Scientist: The target is the bacterial co-chaperonin GroES, with this sequence: MAKEKQSISIEPLGDRVLVKPLEVKGEARTASGIILPGKDTNEKHERGTIVATGPGRMSSDGKHIAMEVKKGDVVWFKRGYDAEEVTISGEELVLTSESNILAIEK

The starting design is a 73-residue minibinder: SNDYLRMRFFDKKKGVWRSLYVEYESSRRKIEEFLRVVEDLLKNNKKLTKEEKEILEDYVRKAKRMLKEKDSQ

The two are predicted to dock like this:
Amino acid sequence: MAKEKQSISIEPLGDRVLVKPLEVKGEARTASGIILPGKDTNEKHERGTIVATGPGRMSSDGKHIAMEVKKGDVVWFKRGYDAEEVTISGEELVLTSESNILAIEK
Amino acid sequence: SNDYLRMRFFDKKKGVWRSLYVEYESSRRKIEEFLRVVEDLLKNNKKLTKEEKEILEDYVRKAKRMLKEKDSQ
């Protein structure tokens, strides 16, 4: 049996989510190795796919508050000041809290 | 206008594309990292277009303004 390639996975805690940003249409790799926003793309909101979620936070009363998003959801989100950009297996992901998820795209 | 700054760049040390995002509410650490990356690109990247240089120079001014505001608080 062939050995599977190992990868590192991260499971968010609490109400955190791991989001893979969707590529913005029209962005292209450049000879300089940088990509800067164009006139029409300097918005704070992004689209992304939920890769993983935490189990939900506990309230101060000790009650479990379930997540509203799930793996596979396409969402609109913003990067909060507390968001962390992480690189896992060659992919850029964003670890942030569910409160930064603005909408689920249907 | 908004001082929300973003760029993607290929990080040669890690061998991956990365994004950096900063605004006034970002931590000093994030703003300083952003500024260091931008200044390194301006100094060492020989393939920047004129337009890319102008945007990056504007990014330096804005990131320094963000840091100055934190020093005033």

Where does it sit on the target?

Colleague: The binder's first strand pairs with the backbone of target Gly33 and Ile35, in a loop whose Ile34 and Leu36 rest against the binder's two helices. Its second strand reaches target Arg79, Gly90 and Glu92, while other contacts involve target Lys44, Glu46, Tyr81 and Glu85. All structures and binding effects here are computed, not measured.

Scientist: Call the best design so far the template. What happens in the first trial, with binder swaps Tyr21→Gly + Tyr59→Ile?

Colleague: The pair is predicted to bind worse, so the template stays. Tyr21, on the second strand, packs against and hydrogen-bonds to target Glu46 and Arg79, while Tyr59, on the second helix, only grazes target Leu36 and Pro37. The variant cannot be placed reliably. Glycine may loosen the strand, but neither swap is isolated.

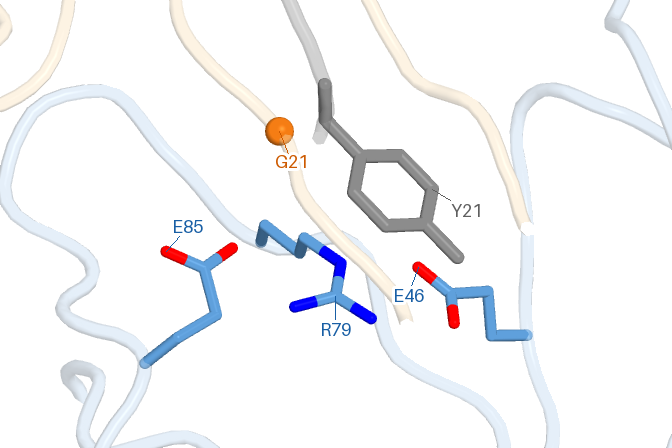
Binder Tyr21→Gly near target Glu46, Arg79 and Glu85, with the old side chain gray, the new one orange and target residues blue. Only one of the repeated predictions is pictured each time, with dashes for its possible hydrogen bonds; the text goes by what most predictions agree on, which may be fewer bonds.

Scientist: What about Arg8→Tyr, on the first strand?

Colleague: That is a predicted gain, and it becomes the template. Tyrosine keeps the backbone hydrogen bond to target Ile35 and adds packing against target Val24, Ile35 and Pro37, nonpolar residues that plausibly suit a ring. Elsewhere, binder Arg6 leaves target Pro37 for a salt bridge with Glu46, which loses its hydrogen bond to binder Tyr21. Binder Ser19 gains one to target Arg79.

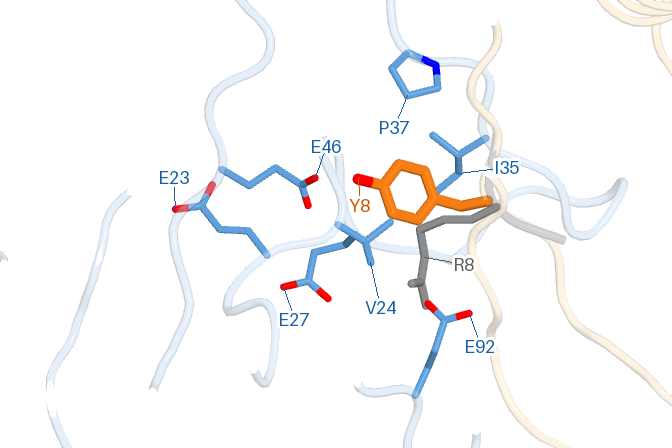
Binder Arg8→Tyr with target residues including Val24, Ile35, Pro37 and Glu46.

Scientist: And Arg6→Val, on the same strand?

Colleague: It is predicted to bind better and is carried forward. Position 6 gives up the salt bridge with target Glu46 and rests against target Pro37, while binder Val16 picks up target Glu91. Valine favors strands and matches proline's nonpolar ring, which may outweigh the lost charge pair.

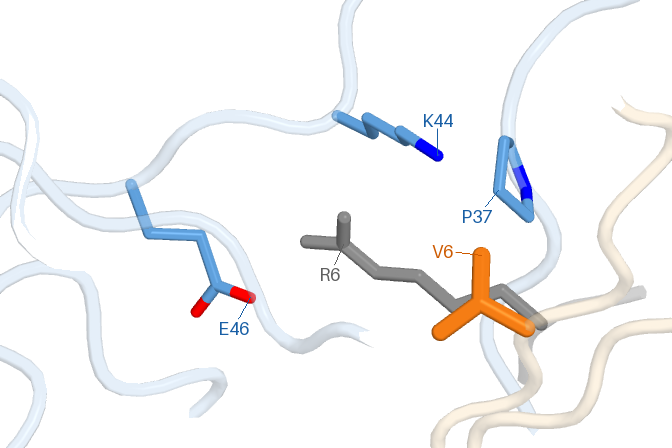
Binder Arg6→Val with target Pro37, Lys44 and Glu46.

Scientist: How does Val16→Asn + Ile55→Tyr fare?

Colleague: A large predicted loss follows. On the second strand, position 16 trades packing against target Gly90 and Glu91 for a hydrogen bond to the Gly90 backbone. On the second helix, Tyr55 keeps the contact with target Leu36 and bonds to the backbone of target Pro37. The new bonds may not repay the cost of stripping water from polar groups, though either swap could be responsible.

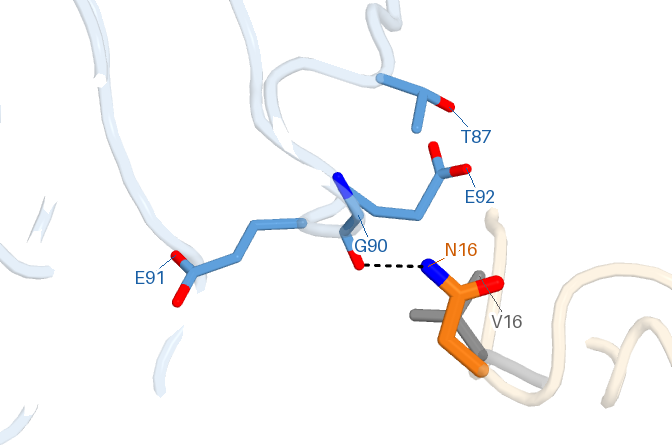
Binder Val16→Asn with target Thr87, Gly90, Glu91 and Glu92.

Scientist: What does Glu25→Lys do?

Colleague: Predicted binding is about the same, and the template keeps glutamate. Either side chain at this binder loop position lies against target Tyr81, suggesting that the contact depends little on charge.

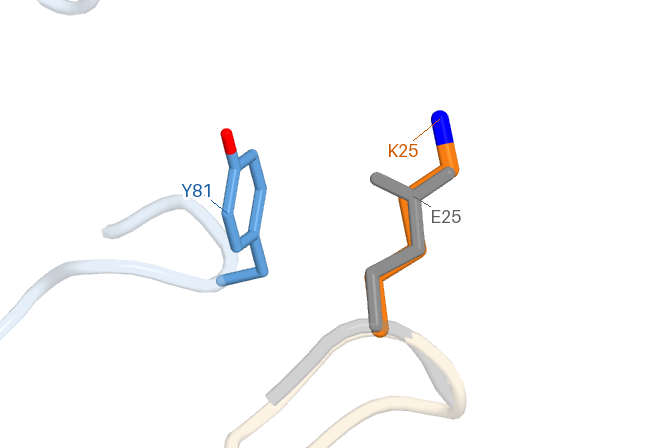
Binder Glu25→Lys beside target Tyr81.

Scientist: And the trial with Tyr21→Phe + Glu51→Lys?

Colleague: That variant is predicted to bind far worse. Phenylalanine lies against target Arg79 as tyrosine does in the template, and position 51, on the second helix, has no stable target contact before or after. The pair removes a hydroxyl and reverses a charge, but the contacts don't explain the result.

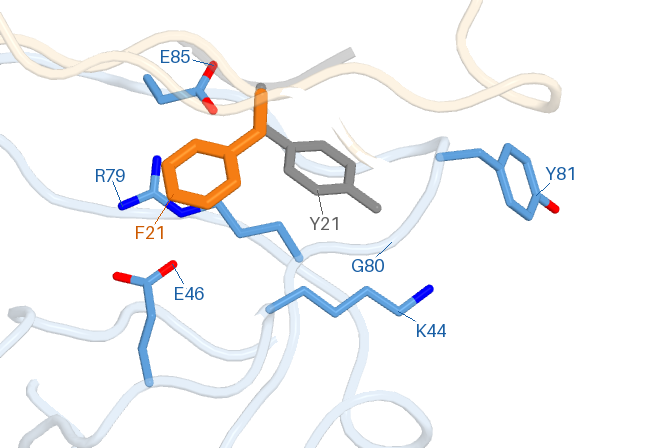
Binder Tyr21→Phe with target residues including Glu46, Arg79 and Tyr81.

Scientist: What comes of Tyr8→Glu?

Colleague: The predicted loss is large. In the current template, Tyr8 packs against target Lys25 and Ile35 and pairs with the Ile35 backbone. With glutamate, no dependable arrangement of the complex emerges. A charge in place of the ring probably suits this partly nonpolar surface poorly.

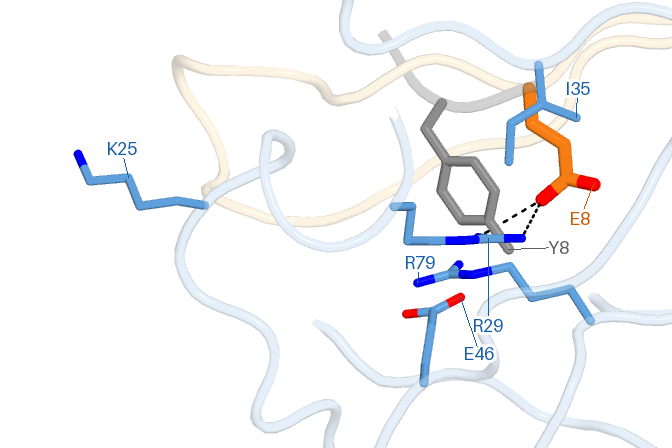
Binder Tyr8→Glu with target residues including Lys25, Ile35 and Glu46.

Scientist: How about Lys30→His, on the first helix?

Colleague: It is predicted to bind much worse. Lys30 forms a salt bridge with target Glu85 and a hydrogen bond to the backbone of target Ala83, whereas the variant's placement is uncertain. Histidine is shorter and mostly neutral, so it likely cannot stand in for lysine's charged tip.

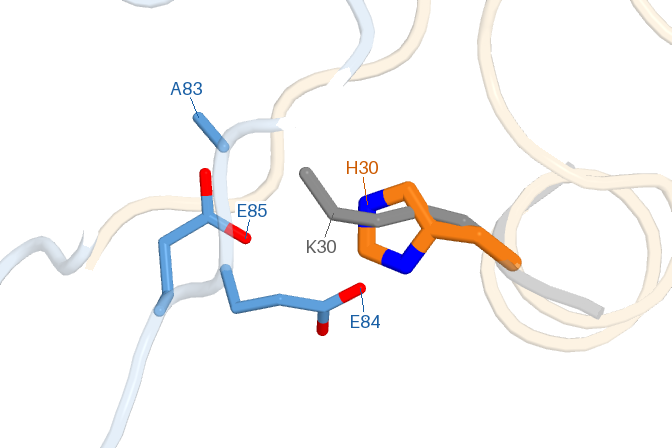
Binder Lys30→His, laid onto the earlier design's pose, with target Ala83, Glu84 and Glu85.

Scientist: And Tyr8→Leu?

Colleague: This brings a large predicted loss. Tyrosine's contacts with target Lys25 and Ile35 give way to a complex that cannot be modelled with confidence. Being nonpolar is apparently not enough. Tyrosine and the original arginine both offer reach, a flat group and a hydrogen-bond donor, which may be what leucine and glutamate lack.

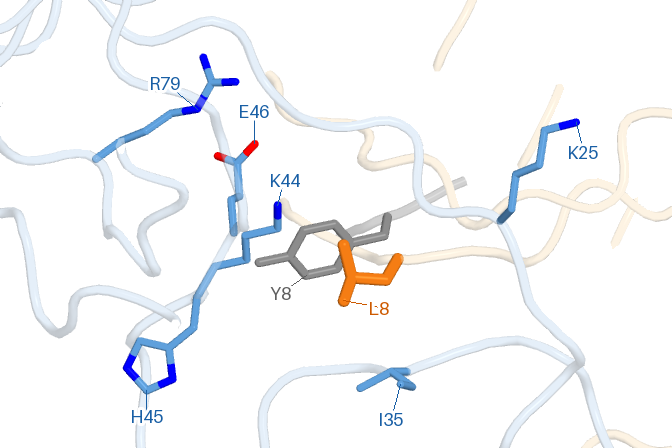
Binder Tyr8→Leu with target residues including Lys25, Ile35 and Glu46.

Scientist: What happens with Val16→Met + Tyr21→Ala?

Colleague: Together they are predicted to bind better, and both enter the template. The longer, flexible methionine keeps target Gly90 and Glu91 and also reaches Thr87 and Glu92. Alanine still touches target Arg79, and binder Tyr4 gains contacts with target His45 and Glu46, perhaps using room the ring vacates. Some contacts go, including binder Tyr8's with target Lys25. The credit can't be divided between the swaps.

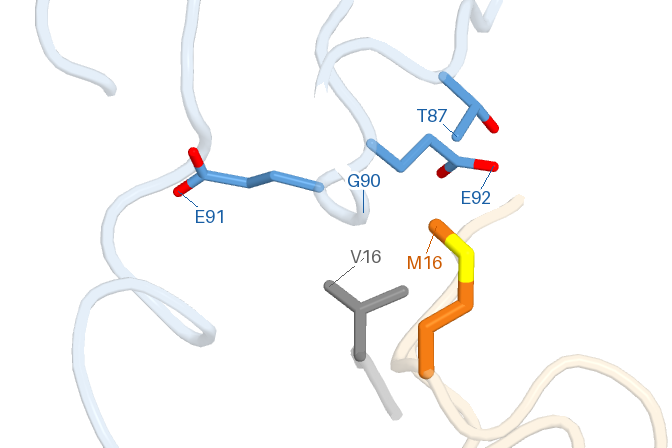
Binder Val16→Met with target Thr87, Gly90, Glu91 and Glu92.

Scientist: What about Ser19→Trp, on the second strand?

Colleague: Binding is predicted to be far worse. Ser19 hydrogen-bonds to target Arg79 and Glu92, and its backbone also bonds to Glu92. The variant has no well-defined position on the target. Tryptophan is probably too bulky for a spot where a small hydroxyl links two charged side chains.

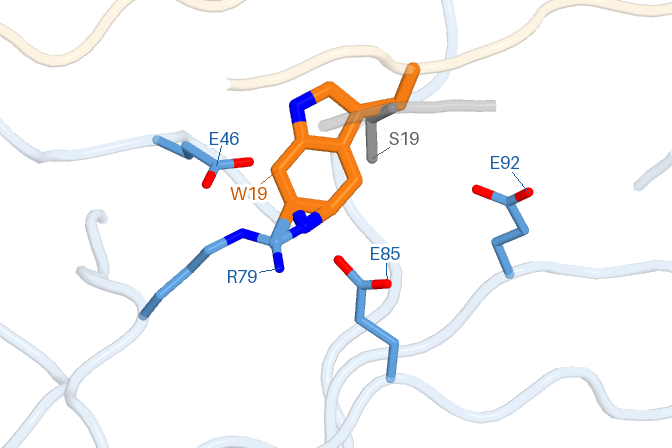
Binder Ser19→Trp with target Glu46, Arg79, Glu85 and Glu92.

Scientist: How does Ser27→Leu turn out?

Colleague: It gives a large predicted loss. Ser27 sits in a binder loop against target Tyr81, and with leucine the docking is unreliable. Leucine might seem a natural partner for an aromatic ring, but this loop may need a small or polar residue to hold its shape.

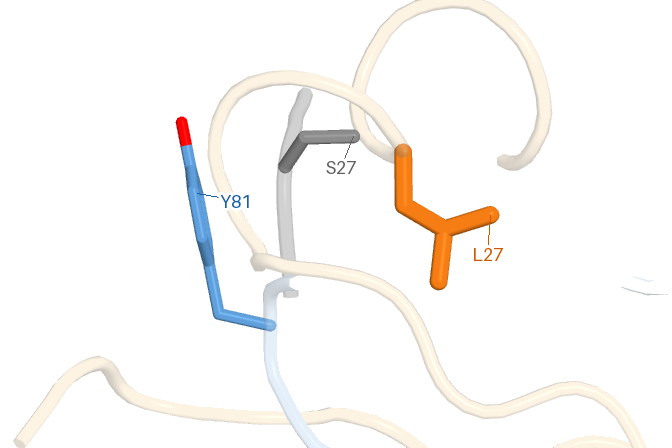
Binder Ser27→Leu, laid onto the earlier design's pose, beside target Tyr81.

Scientist: And Asn2→Ile + Phe10→Ser?

Colleague: The combination is predicted to bind far worse. Near the binder's N-terminus, position 2 loses its backbone hydrogen bond to target Lys44 and only brushes that loop. On the first strand, Ser10 keeps the backbone bond to target Gly33 but loses the ring's packing there. Binder Met16 also loses target Gly90 and Glu91. Either swap, or both, could be the cause.

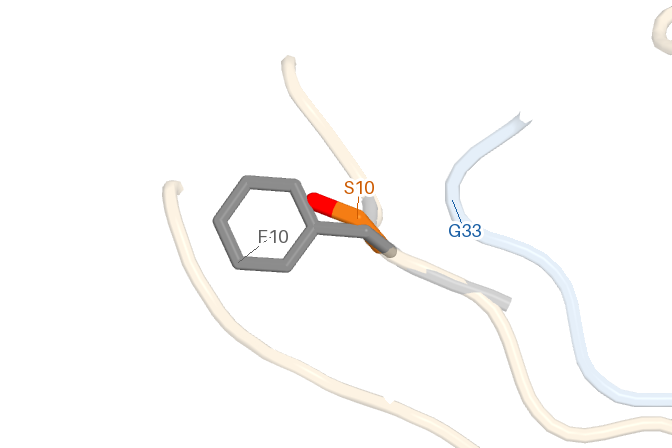
Binder Phe10→Ser beside target Gly33.

Scientist: What is the effect of Phe9→Pro?

Colleague: A large predicted loss. Both residues only skim target Gly33 and Ile34, so direct contact explains little. Proline lacks a backbone NH and fits strands poorly, so it may distort the stretch that pairs with the target. Consistent with that, binder Tyr8, Trp17 and Arg18 lose contacts with target Pro21, Ala28 and Glu92, respectively, although a few others form.

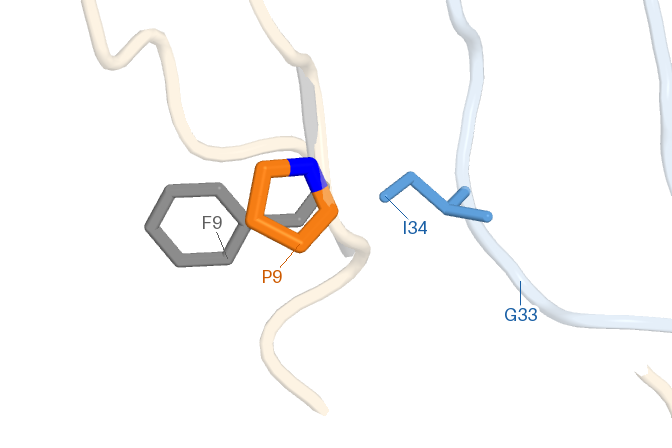
Binder Phe9→Pro with target Gly33 and Ile34.

Scientist: And Phe10→Trp?

Colleague: Predicted binding is essentially unchanged, so phenylalanine stays. Tryptophan keeps the backbone bond to target Gly33 and shifts its packing from there to target Glu27. Binder Trp17 moves its hydrogen bond from the backbone of target Ala28 to that of Gly26 and loses target Ile34. The exchanges seem to cancel.

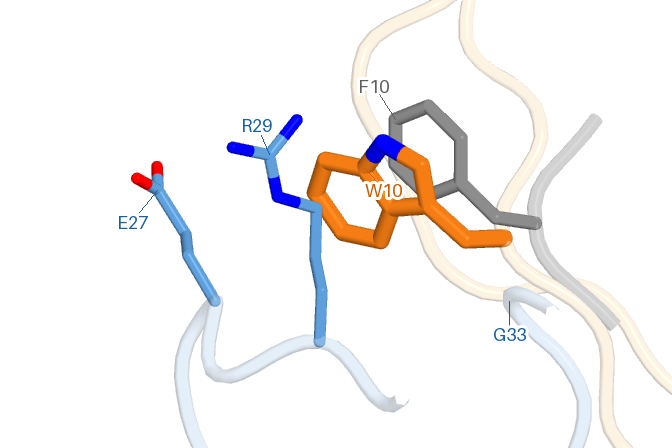
Binder Phe10→Trp with target Glu27, Arg29 and Gly33.

Scientist: How does Met16→Asn compare with the template?

Colleague: It is predicted to bind worse. Where methionine lies across target Thr87, Gly90, Glu91 and Glu92, asparagine makes only glancing contact, and binder Arg18 loses its salt bridge with target Glu92. Both trials with asparagine here fit a preference for nonpolar packing, though neither ranks methionine against valine.

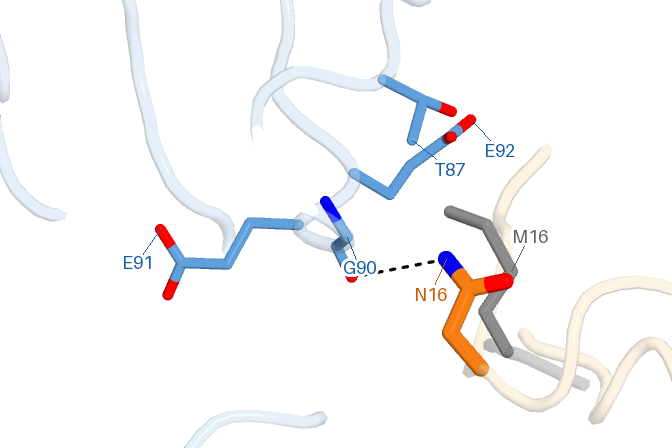
Binder Met16→Asn with target Thr87, Gly90, Glu91 and Glu92.

Scientist: What does Ser19→Lys give?

Colleague: The prediction is a large loss. Serine's hydrogen bonds to target Arg79 and Glu92 have no clear replacement, since the variant lacks a trustworthy pose. Lysine could in principle pair with the glutamate, but it also brings positive charge near the arginine. As with tryptophan, size may be the problem.

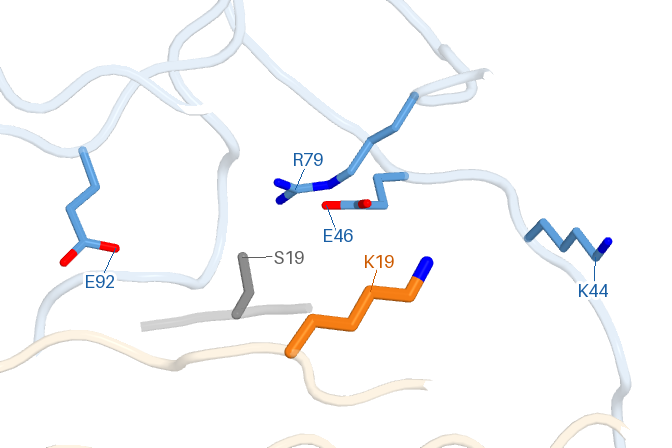
Binder Ser19→Lys with target Lys44, Glu46, Arg79 and Glu92.

Scientist: What about Tyr4→Asp + Ser27→Ile, both in loops?

Colleague: That pair is predicted to bind much worse. Tyr4 nestles against target Lys44, His45, Glu46 and Lys78, hydrogen-bonding to Glu46 and the backbone of target Arg79, while binder Ser27 touches target Tyr81. The variant's placement is unresolved. Aspartate may be too short and repelled by Glu46, and isoleucine may share leucine's difficulty at position 27, but their effects aren't separated.

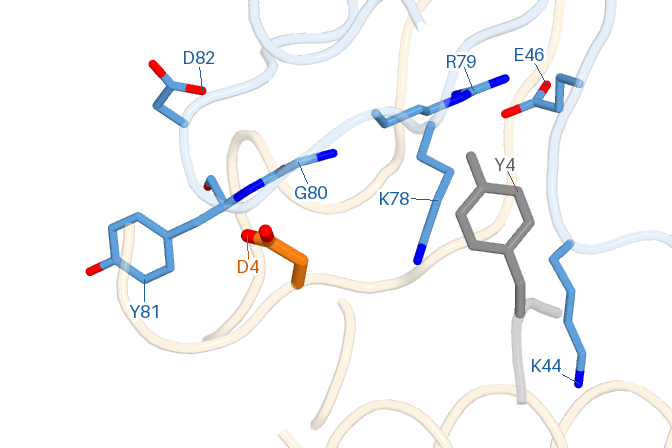
Binder Tyr4→Asp, laid onto the earlier design's pose, with target residues including Lys44, Glu46, Lys78 and Arg79.

Scientist: And Leu41→Gly, on the first helix?

Colleague: That swap is a predicted loss. Leucine presses against target Ile34, whereas glycine makes no lasting contact with the target. It likely leaves a nonpolar side chain less covered and may also destabilize the helix.

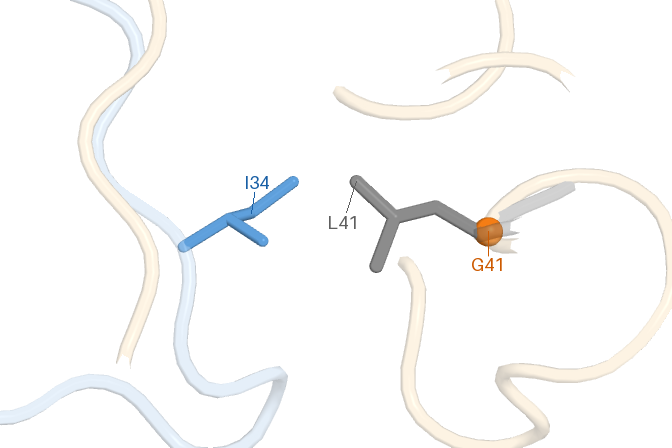
Binder Leu41→Gly beside target Ile34.

Scientist: Which design comes out best overall?

Colleague: The template carrying Arg6→Val + Arg8→Tyr + Val16→Met + Tyr21→Ala. It is predicted to bind far better than the start, and its interface is modelled with confidence. Its sequence is: SNDYLVMYFFDKKKGMWRSLAVEYESSRRKIEEFLRVVEDLLKNNKKLTKEEKEILEDYVRKAKRMLKEKDSQ

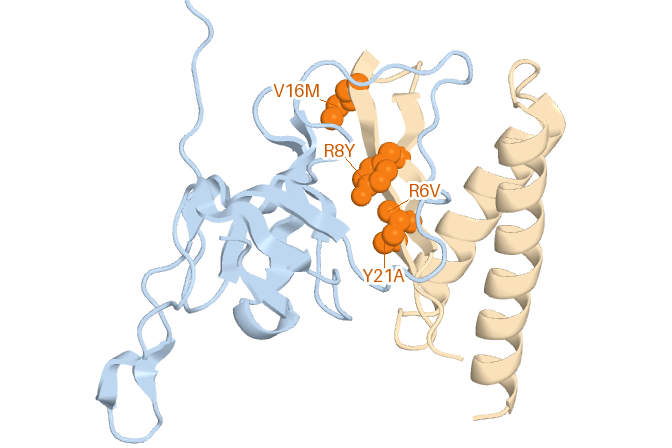
The whole final complex, with the target pale blue, the binder pale orange and side chains that differ from the start as orange spheres.

Scientist: So what does this target want from a binder?

Colleague: The predictions favor an intact first strand paired with target Gly33 and Ile35. On that strand they prefer valine to arginine at 6, accept phenylalanine or tryptophan at 10, and favor tyrosine at 8, which in the final design packs against target Pro21, Glu23, Val24 and Ile35 and hydrogen-bonds to Glu46. Nonpolar helix residues, including binder Leu41, cover target Ile34 and Leu36.

On the second strand, they favor a small hydroxyl at 19 between target Arg79 and Glu92, and methionine at 16 together with alanine at 21. They also favor keeping binder Lys30 opposite target Glu85 and a small serine at 27 beside target Tyr81. Binder Tyr4 looks important from its contacts, though it is never swapped alone.

In the binder, the predictions argue against proline at 9, glutamate or leucine at 8, asparagine at 16, bulky residues at 19 or 27, histidine at 30 and glycine at 41.